Client: How should a binder approach a site crowded with lysines and arginines, with an aromatic ring and polar loops among them? My target is a putative NAD(P)H nitroreductase from Micrococcales.

The target sequence is: MPRHRAGGTADPSGPGAPAPGGAVLEALRGRRSRSSVGDAAPTHEELVPLVAAASRLADHGGLRPWRVVEIRGGARDRLGAAMDEAAGDPGSGKHRKKTHRASLLVAVVACRTPSRKVPDWEQEAVAAGVAHALTLLLEEQGWGVFWRTGSLTRSDAVRRMHGLGDGEDLLGWLYVGDVAADDKGPRSPVDGERMITVLD

My starting minibinder is: GLSEREKRRLARRLRELARRILANPNNPDPADEAELRRIARRLEAAGVLPEDVLLPMYNGEDGAVLDYIDDIIDE

In silico complex, binder last:
Amino acid sequence: MPRHRAGGTADPSGPGAPAPGGAVLEALRGRRSRSSVGDAAPTHEELVPLVAAASRLADHGGLRPWRVVEIRGGARDRLGAAMDEAAGDPGSGKHRKKTHRASLLVAVVACRTPSRKVPDWEQEAVAAGVAHALTLLLEEQGWGVFWRTGSLTRSDAVRRMHGLGDGEDLLGWLYVGDVAADDKGPRSPVDGERMITVLD
Amino acid sequence: GLSEREKRRLARRLRELARRILANPNNPDPADEAELRRIARRLEAAGVLPEDVLLPMYNGEDGAVLDYIDDIIDE
Repeated sequence: MPRHRAGGTADPSGPGAPAPGGAVLEALRGRRSRSSVGDAAPTHEELVPLVAAASRLADHGGLRPWRVVEIRGGARDRLGAAMDEAAGDPGSGKHRKKTHRASLLVAVVACRTPSRKVPDWEQEAVAAGVAHALTLLLEEQGWGVFWRTGSLTRSDAVRRMHGLGDGEDLLGWLYVGDVAADDKGPRSPVDGERMITVLD
Repeated sequence: GLSEREKRRLARRLRELARRILANPNNPDPADEAELRRIARRLEAAGVLPEDVLLPMYNGEDGAVLDYIDDIIDE
């Protein structure tokens, strides 16, 4: 199943360059943050199966140490107000434009469970993995995605707006919307050799 | 009130400071950070969101760059 490829090219038999055209490889090579999106967004019903697919990430203990918060409509105003308060400028309205840049914001939340066997850092790694997996899944469906974070994620006002409890932390928001006609020229890749240390 | 010419001048300066800070993120000049915050506050008081000035500098770049600058602006 995973070795079927369009175009009929045989798999390489040994080490060397990756096989051309694999769906995951192409999704990563083509990934681009889209700072400007239109007003369309996936519906709740379209989002649900993508979130379910993201649950397939490796997850020590099967803890599912994450959840998402779907933010639409007037909830974006409440987020902007929470950001204004967090920035020391309550009622200013200055963050409303930021939270209205997309009609859908998907907050990614790390939800840690105390565990003698699964440390907090492993649980946060799974939650960060969900943000990356959802980005790729949304882009595969044709949506533009822009992941925002920042120090306001740690503020009391923004945490309260998201209903965060003990052991929960925001990893930021995926801003999601439609993109205009797209010139998908790939970025130059990083030199993978420089990212590898070999131990013999 | 700021005139439109003054707003454009401040916007150009904000972008220049952001570029300088991002060119040396391990050791940004504190004077550049202070000036960036001051200009951002002036633009905000005139109804210009600093993010709106900076967003067009991105050509598909990740939002973490904006988040870093926003953290400086916010303190």

Consultant: The problem is to pair those charges well enough to repay stripping away their water. All structures and binding outcomes here are computed predictions, not measurements.

Client: Binder Asp52 forms salt bridges with target Lys97 and Arg101. If we make p.Asp52Gln, do we lose affinity?

Consultant: Yes, predicted affinity falls, and no reliable binding arrangement emerges. Neutral glutamine probably cannot replace those charge pairs. The start remains our working design.

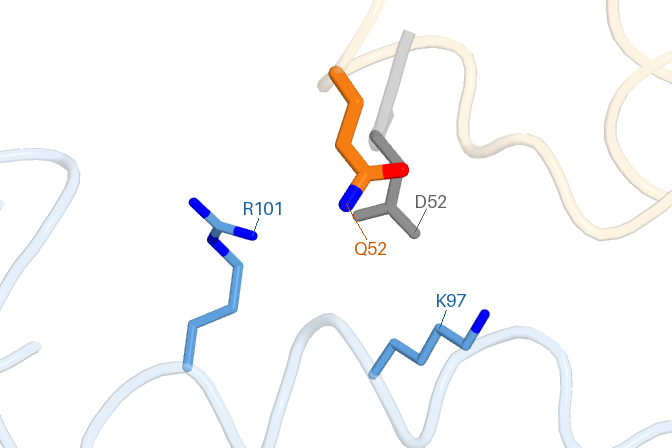
Binder p.Asp52Gln, with the old side chain gray, the new one orange, and target Lys97 and Arg101 blue. Dashes in these pictures mark polar contacts in a single prediction; a bond that most other predictions lack is treated as absent in the text.

Client: Binder Glu44 pairs with target Lys94, while binder Val65 has no lasting contact. Assess whether p.Glu44Arg/p.Val65Gly damages binding.

Consultant: It doesn't; predicted binding improves, and both substitutions carry forward. Arg44 lies against the like-charged Lys94, which hardly explains the gain. Elsewhere, hydrogen bonds form to target Ser35 and His95, and one to Arg187 disappears. The binder may settle differently, but neither substitution earns sole credit.

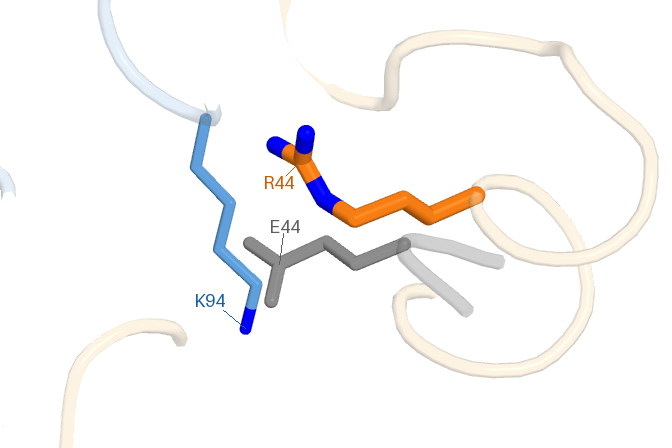
Binder p.Glu44Arg beside target Lys94.

Client: Binder Glu51 bridges target Arg101 and Arg148 and touches Lys98; binder Asp71 hydrogen-bonds to target Ser151. Does p.Glu51Phe/p.Asp71Thr improve binding, or is it a liability?

Consultant: It's a large predicted liability, with no dependable complex. Removing two acids from this basic site is a plausible cause.

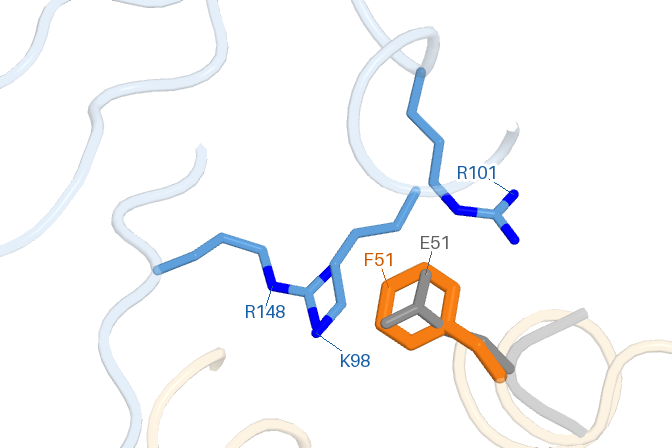
Binder p.Glu51Phe on the earlier pose, with target Lys98, Arg101 and Arg148.

Client: In the binder's loops, Leu49 rests against target Lys97, and Gly60 shares a backbone hydrogen bond with target Ser33. I need something at least as good as the working design. Does p.Leu49Asp/p.Gly60Asp clear that bar?

Consultant: Yes, it's predicted to match it, though it isn't adopted. Asp49 bridges target Lys97 and Arg101, while Asp60 holds no steady contact and some packing is lost elsewhere. Gains and losses may cancel.

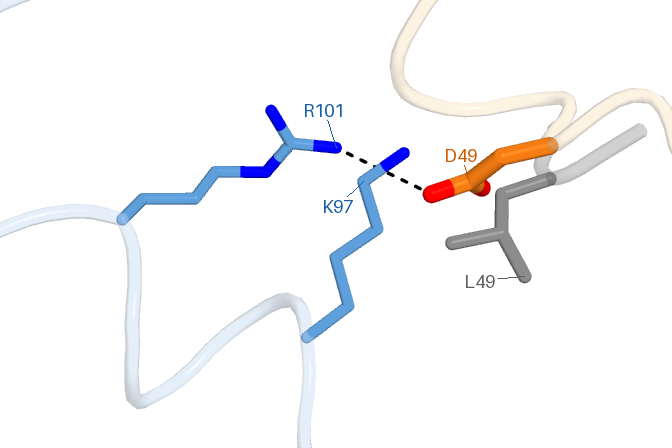
Binder p.Leu49Asp with target Lys97 and Arg101.

Client: Binder Asp52 pairs with target Lys97 and Arg101; binder Asp67 pairs with target Arg148 and hydrogen-bonds to Thr149's backbone. Is p.Asp52Ser/p.Asp67Pro a stronger binder?

Consultant: No, it's predicted to be far weaker, with no trustworthy placement. Both acids go, and proline may also distort the binder's fourth helix.

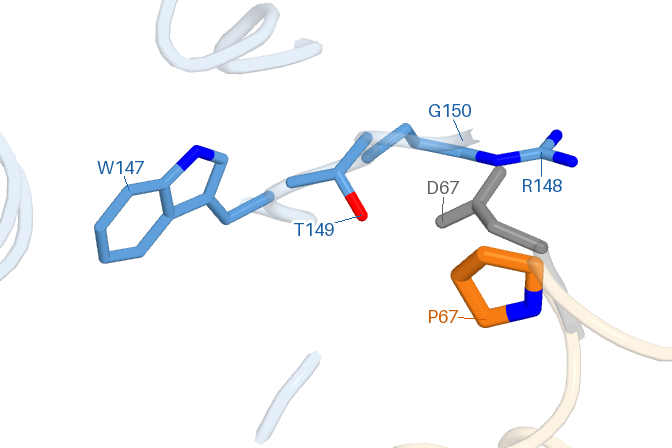
Binder p.Asp67Pro on the earlier pose, with target Trp147 through Gly150.

Client: Binder Glu51 and Asp52 together engage target Lys97, Lys98, Arg101 and Arg148. Determine whether binding rises after p.Glu51Gln/p.Asp52Glu.

Consultant: No, predicted binding falls sharply, and the docking becomes uncertain. One charge vanishes and the other reaches one carbon farther; either could upset the salt bridges.

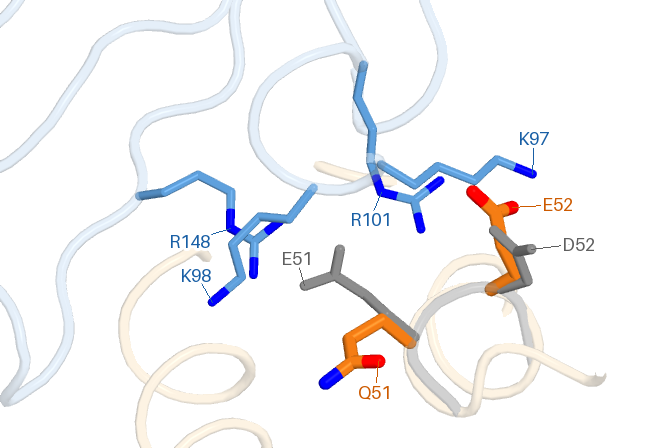
Binder p.Glu51Gln/p.Asp52Glu on the earlier pose, with target Lys97, Lys98, Arg101 and Arg148.

Client: Arg8, in the binder's first helix, has no regular target partner. Does p.Arg8Glu cost us affinity?

Consultant: Yes, modelled affinity falls. Glu8 has no partner either, so the contacts don't explain it.

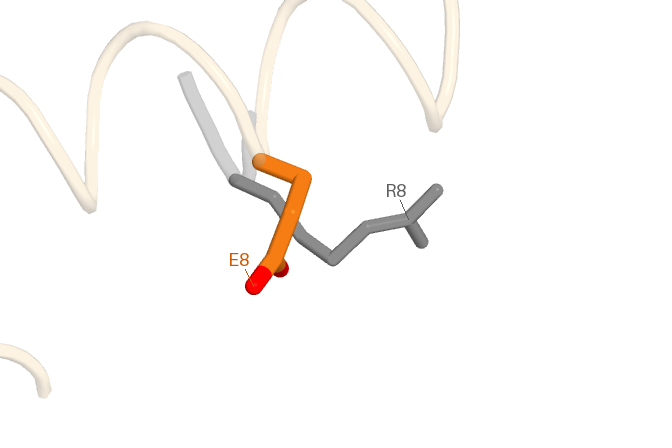
Binder p.Arg8Glu, with no target residue close enough to draw.

Client: Binder Leu49 touches target Lys97, while the binder's terminal Glu75 makes no lasting contact. Assess whether p.Leu49Asp/p.Glu75Gln damages binding.

Consultant: It doesn't; computed binding improves, and this becomes the working design. Asp49 bridges target Arg101, and Gln75 stays unengaged. The bridge may help, but Asp49 only broke even alongside Asp60, so its companion substitution seems to matter.

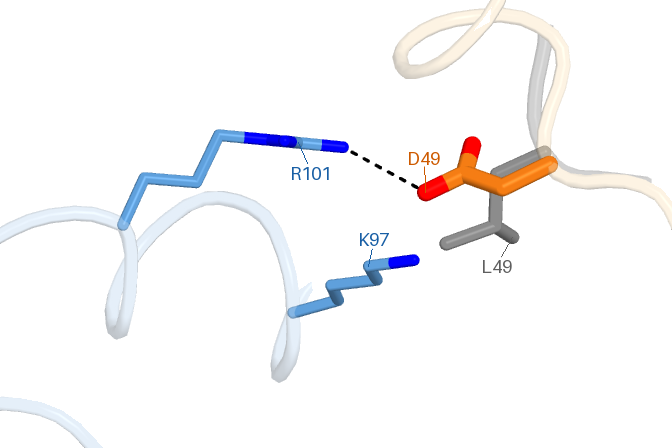
Binder p.Leu49Asp near target Lys97 and Arg101.

Client: Binder Asp67 bridges target Arg148 and hydrogen-bonds to Thr149; binder Asp70 bridges target Lys98 and Arg148. Is p.Asp67Gln/p.Asp70Glu an improvement or a liability?

Consultant: It's a predicted liability. Glu70 keeps both bridges, whereas Gln67 still lies against the target but loses its bridge and hydrogen bonds. That points to position 67 without isolating it.

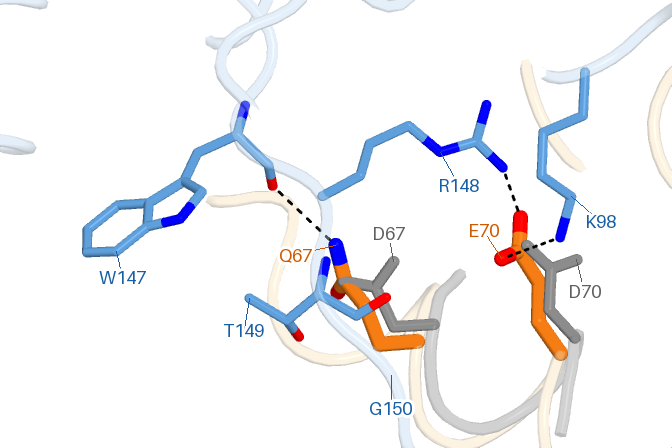
Binder p.Asp67Gln/p.Asp70Glu with target Lys98, Arg148 and Thr149.

Client: Tyr58, in the binder's third helix, leans on target Phe146. Does p.Tyr58Phe at least match the working design?

Consultant: Yes, it's predicted to surpass it, so we keep it. Phe58 preserves the ring contact, and binder Asp62 gains a hydrogen bond to target Ser33. Dropping the hydroxyl may suit a nonpolar neighbour.

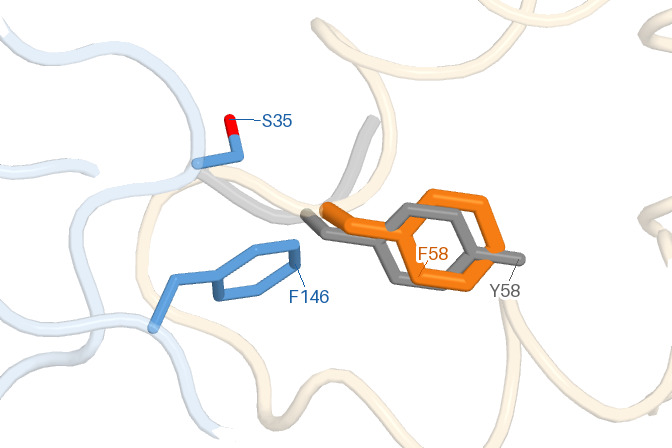
Binder p.Tyr58Phe with target Ser35 and Phe146.

Client: Binder Arg8 still has no steady contact. Is p.Arg8Glu a stronger binder than this working design?

Consultant: No, it's predicted to be equivalent, so Arg8 stays. Glu8 again finds no partner, and its earlier penalty may depend on the surrounding sequence.

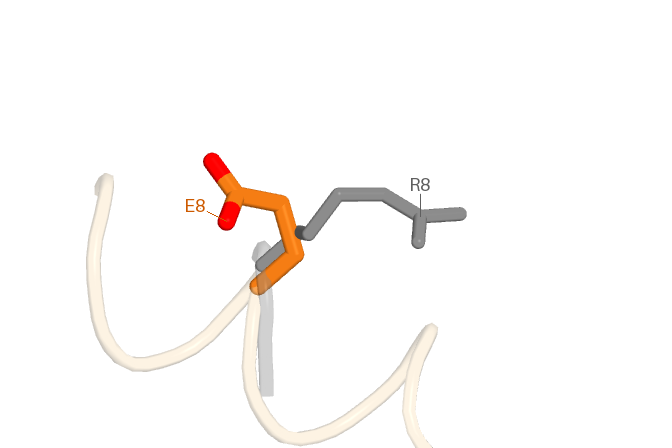
Binder p.Arg8Glu, with no target residue within drawing range.

Client: Binder Asp49 and Asp52 both contact target Lys97 and bridge Arg101. Determine whether binding rises after p.Asp49Lys/p.Asp52Phe.

Consultant: No, it falls steeply in the prediction, leaving no credible pose. A positive charge and a bulky ring probably make poor replacements for acids facing basic residues.

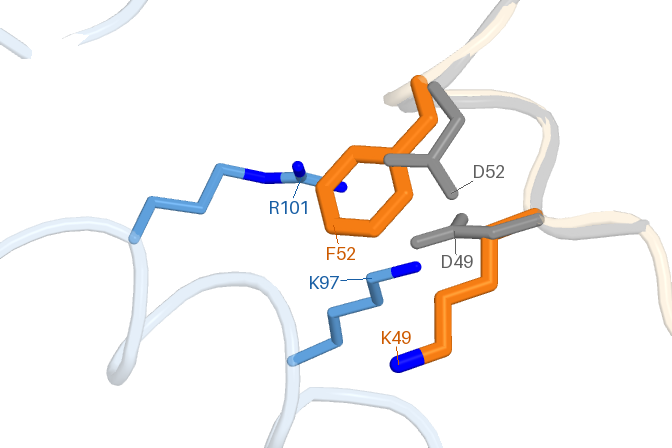
Binder p.Asp49Lys/p.Asp52Phe on the earlier pose, with target Lys97 and Arg101.

Client: Binder Leu55 nestles against target Ser35 and Arg101, its backbone bonding to Ser35; binder Gly63 grazes target Phe146 and Trp147. If we make p.Leu55Val/p.Gly63Asn, do we lose affinity?

Consultant: No, predicted affinity is kept, but the working design stands. Val55 retains leucine's contacts, suggesting a smaller hydrophobe suffices, and Asn63 makes no steady ones. Polar contacts gained and lost elsewhere may balance.

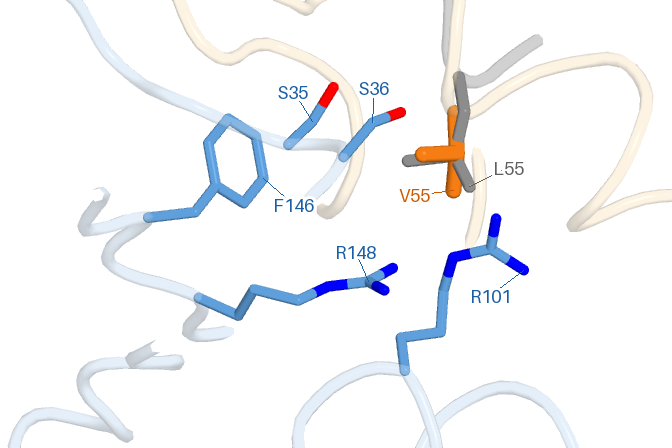
Binder p.Leu55Val with target Ser35, Arg101 and Phe146.

Client: In the binder's loops, Pro25 has no lasting contact, while Asp62 bridges target Arg31 and hydrogen-bonds to Ser33. Assess whether p.Pro25Met/p.Asp62Ser damages binding.

Consultant: It doesn't; predicted binding improves, and both carry forward. Met25 remains unengaged, and Ser62 merely brushes target Phe146, giving up both polar interactions. These contacts don't account for the gain.

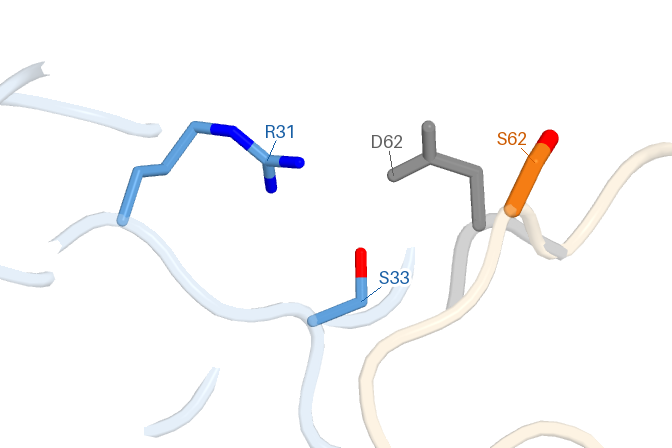
Binder p.Asp62Ser with target Arg31 and Ser33.

Client: Binder Asp67 still bridges target Arg148 and hydrogen-bonds to Thr149. Does p.Asp67Asn improve binding, or is it a liability?

Consultant: It's a liability in the prediction. Asn67 keeps the hydrogen bonds but loses the salt bridge. Since the two side chains are nearly the same size, charge is the likely difference.

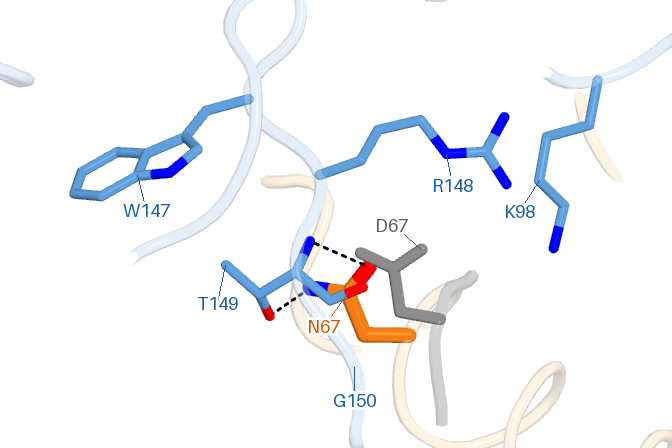
Binder p.Asp67Asn with target Arg148, Thr149 and Gly150.

Client: Binder Asp49 pairs with target Arg101, and binder Leu66 sits against target Phe146 and Arg148. Is p.Asp49Pro/p.Leu66Lys at least as good as the working design?

Consultant: No, it's predicted to fall far short, with no convincing complex. Proline removes a bridging acid, and lysine would put positive charge beside a ring and an arginine. Either could be responsible.

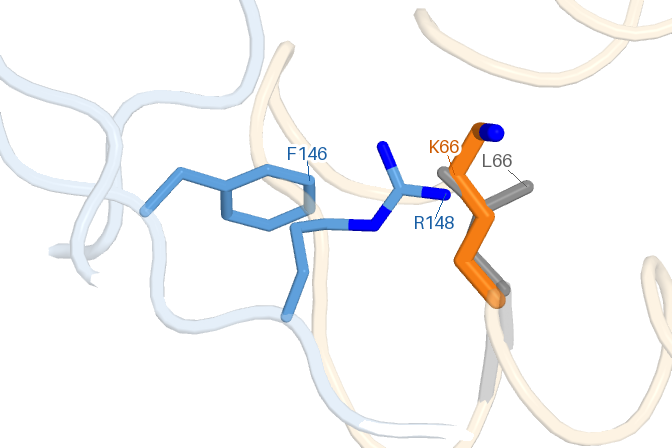
Binder p.Leu66Lys on the earlier pose, with target Phe146 and Arg148.

Client: Which design comes out best overall?

Consultant: The one carrying p.Pro25Met/p.Glu44Arg/p.Leu49Asp/p.Tyr58Phe/p.Asp62Ser/p.Val65Gly/p.Glu75Gln. It's predicted to bind far better than the start, with a confidently modelled interface.

Its sequence is: GLSEREKRRLARRLRELARRILANMNNPDPADEAELRRIARRLRAAGVDPEDVLLPMFNGESGAGLDYIDDIIDQ

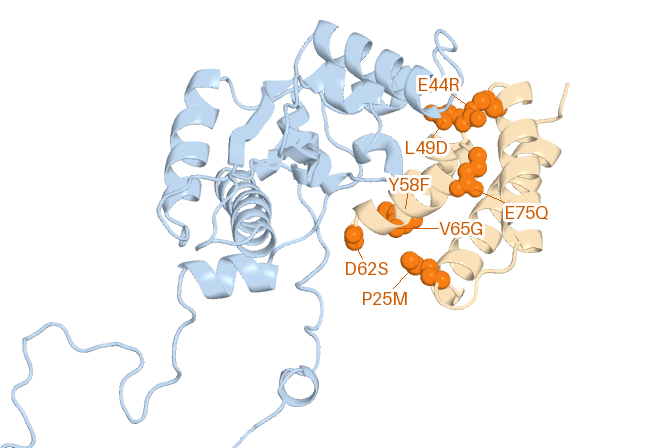
The final complex, with the target pale blue, the binder pale orange, and side chains that differ from the start as orange spheres.

Client: What does this target want from a binder?

Consultant: The predictions favor two acidic clusters around a small hydrophobic patch. Binder Asp49, Glu51 and Asp52 converge on target Arg101, also reaching Lys97 and Arg148. Binder Asp67 and Asp70 share target Arg148, with Asp70 also pairing with target Lys98. Single substitutions support the need for charge most directly at binder positions 52 and 67.

Between the clusters, they favor nonpolar side chains: binder Phe58 and Leu66 against target Phe146, and leucine or possibly valine at binder position 55. Backbone hydrogen bonds hold target Ser33 and Ser35, while binder Asp71 and Asp74 hydrogen-bond to target Ser151 and His95 respectively.

They disfavor neutralizing the central acids and, on evidence from paired substitutions only, putting lysine, proline or bulky rings in the clusters, or lysine at binder position 66. Yet more negative charge isn't automatically better: the acids at binder positions 44 and 62 both disappear in variants predicted to improve. The predictions favor acids placed where they can engage the target's Arg101 and Arg148.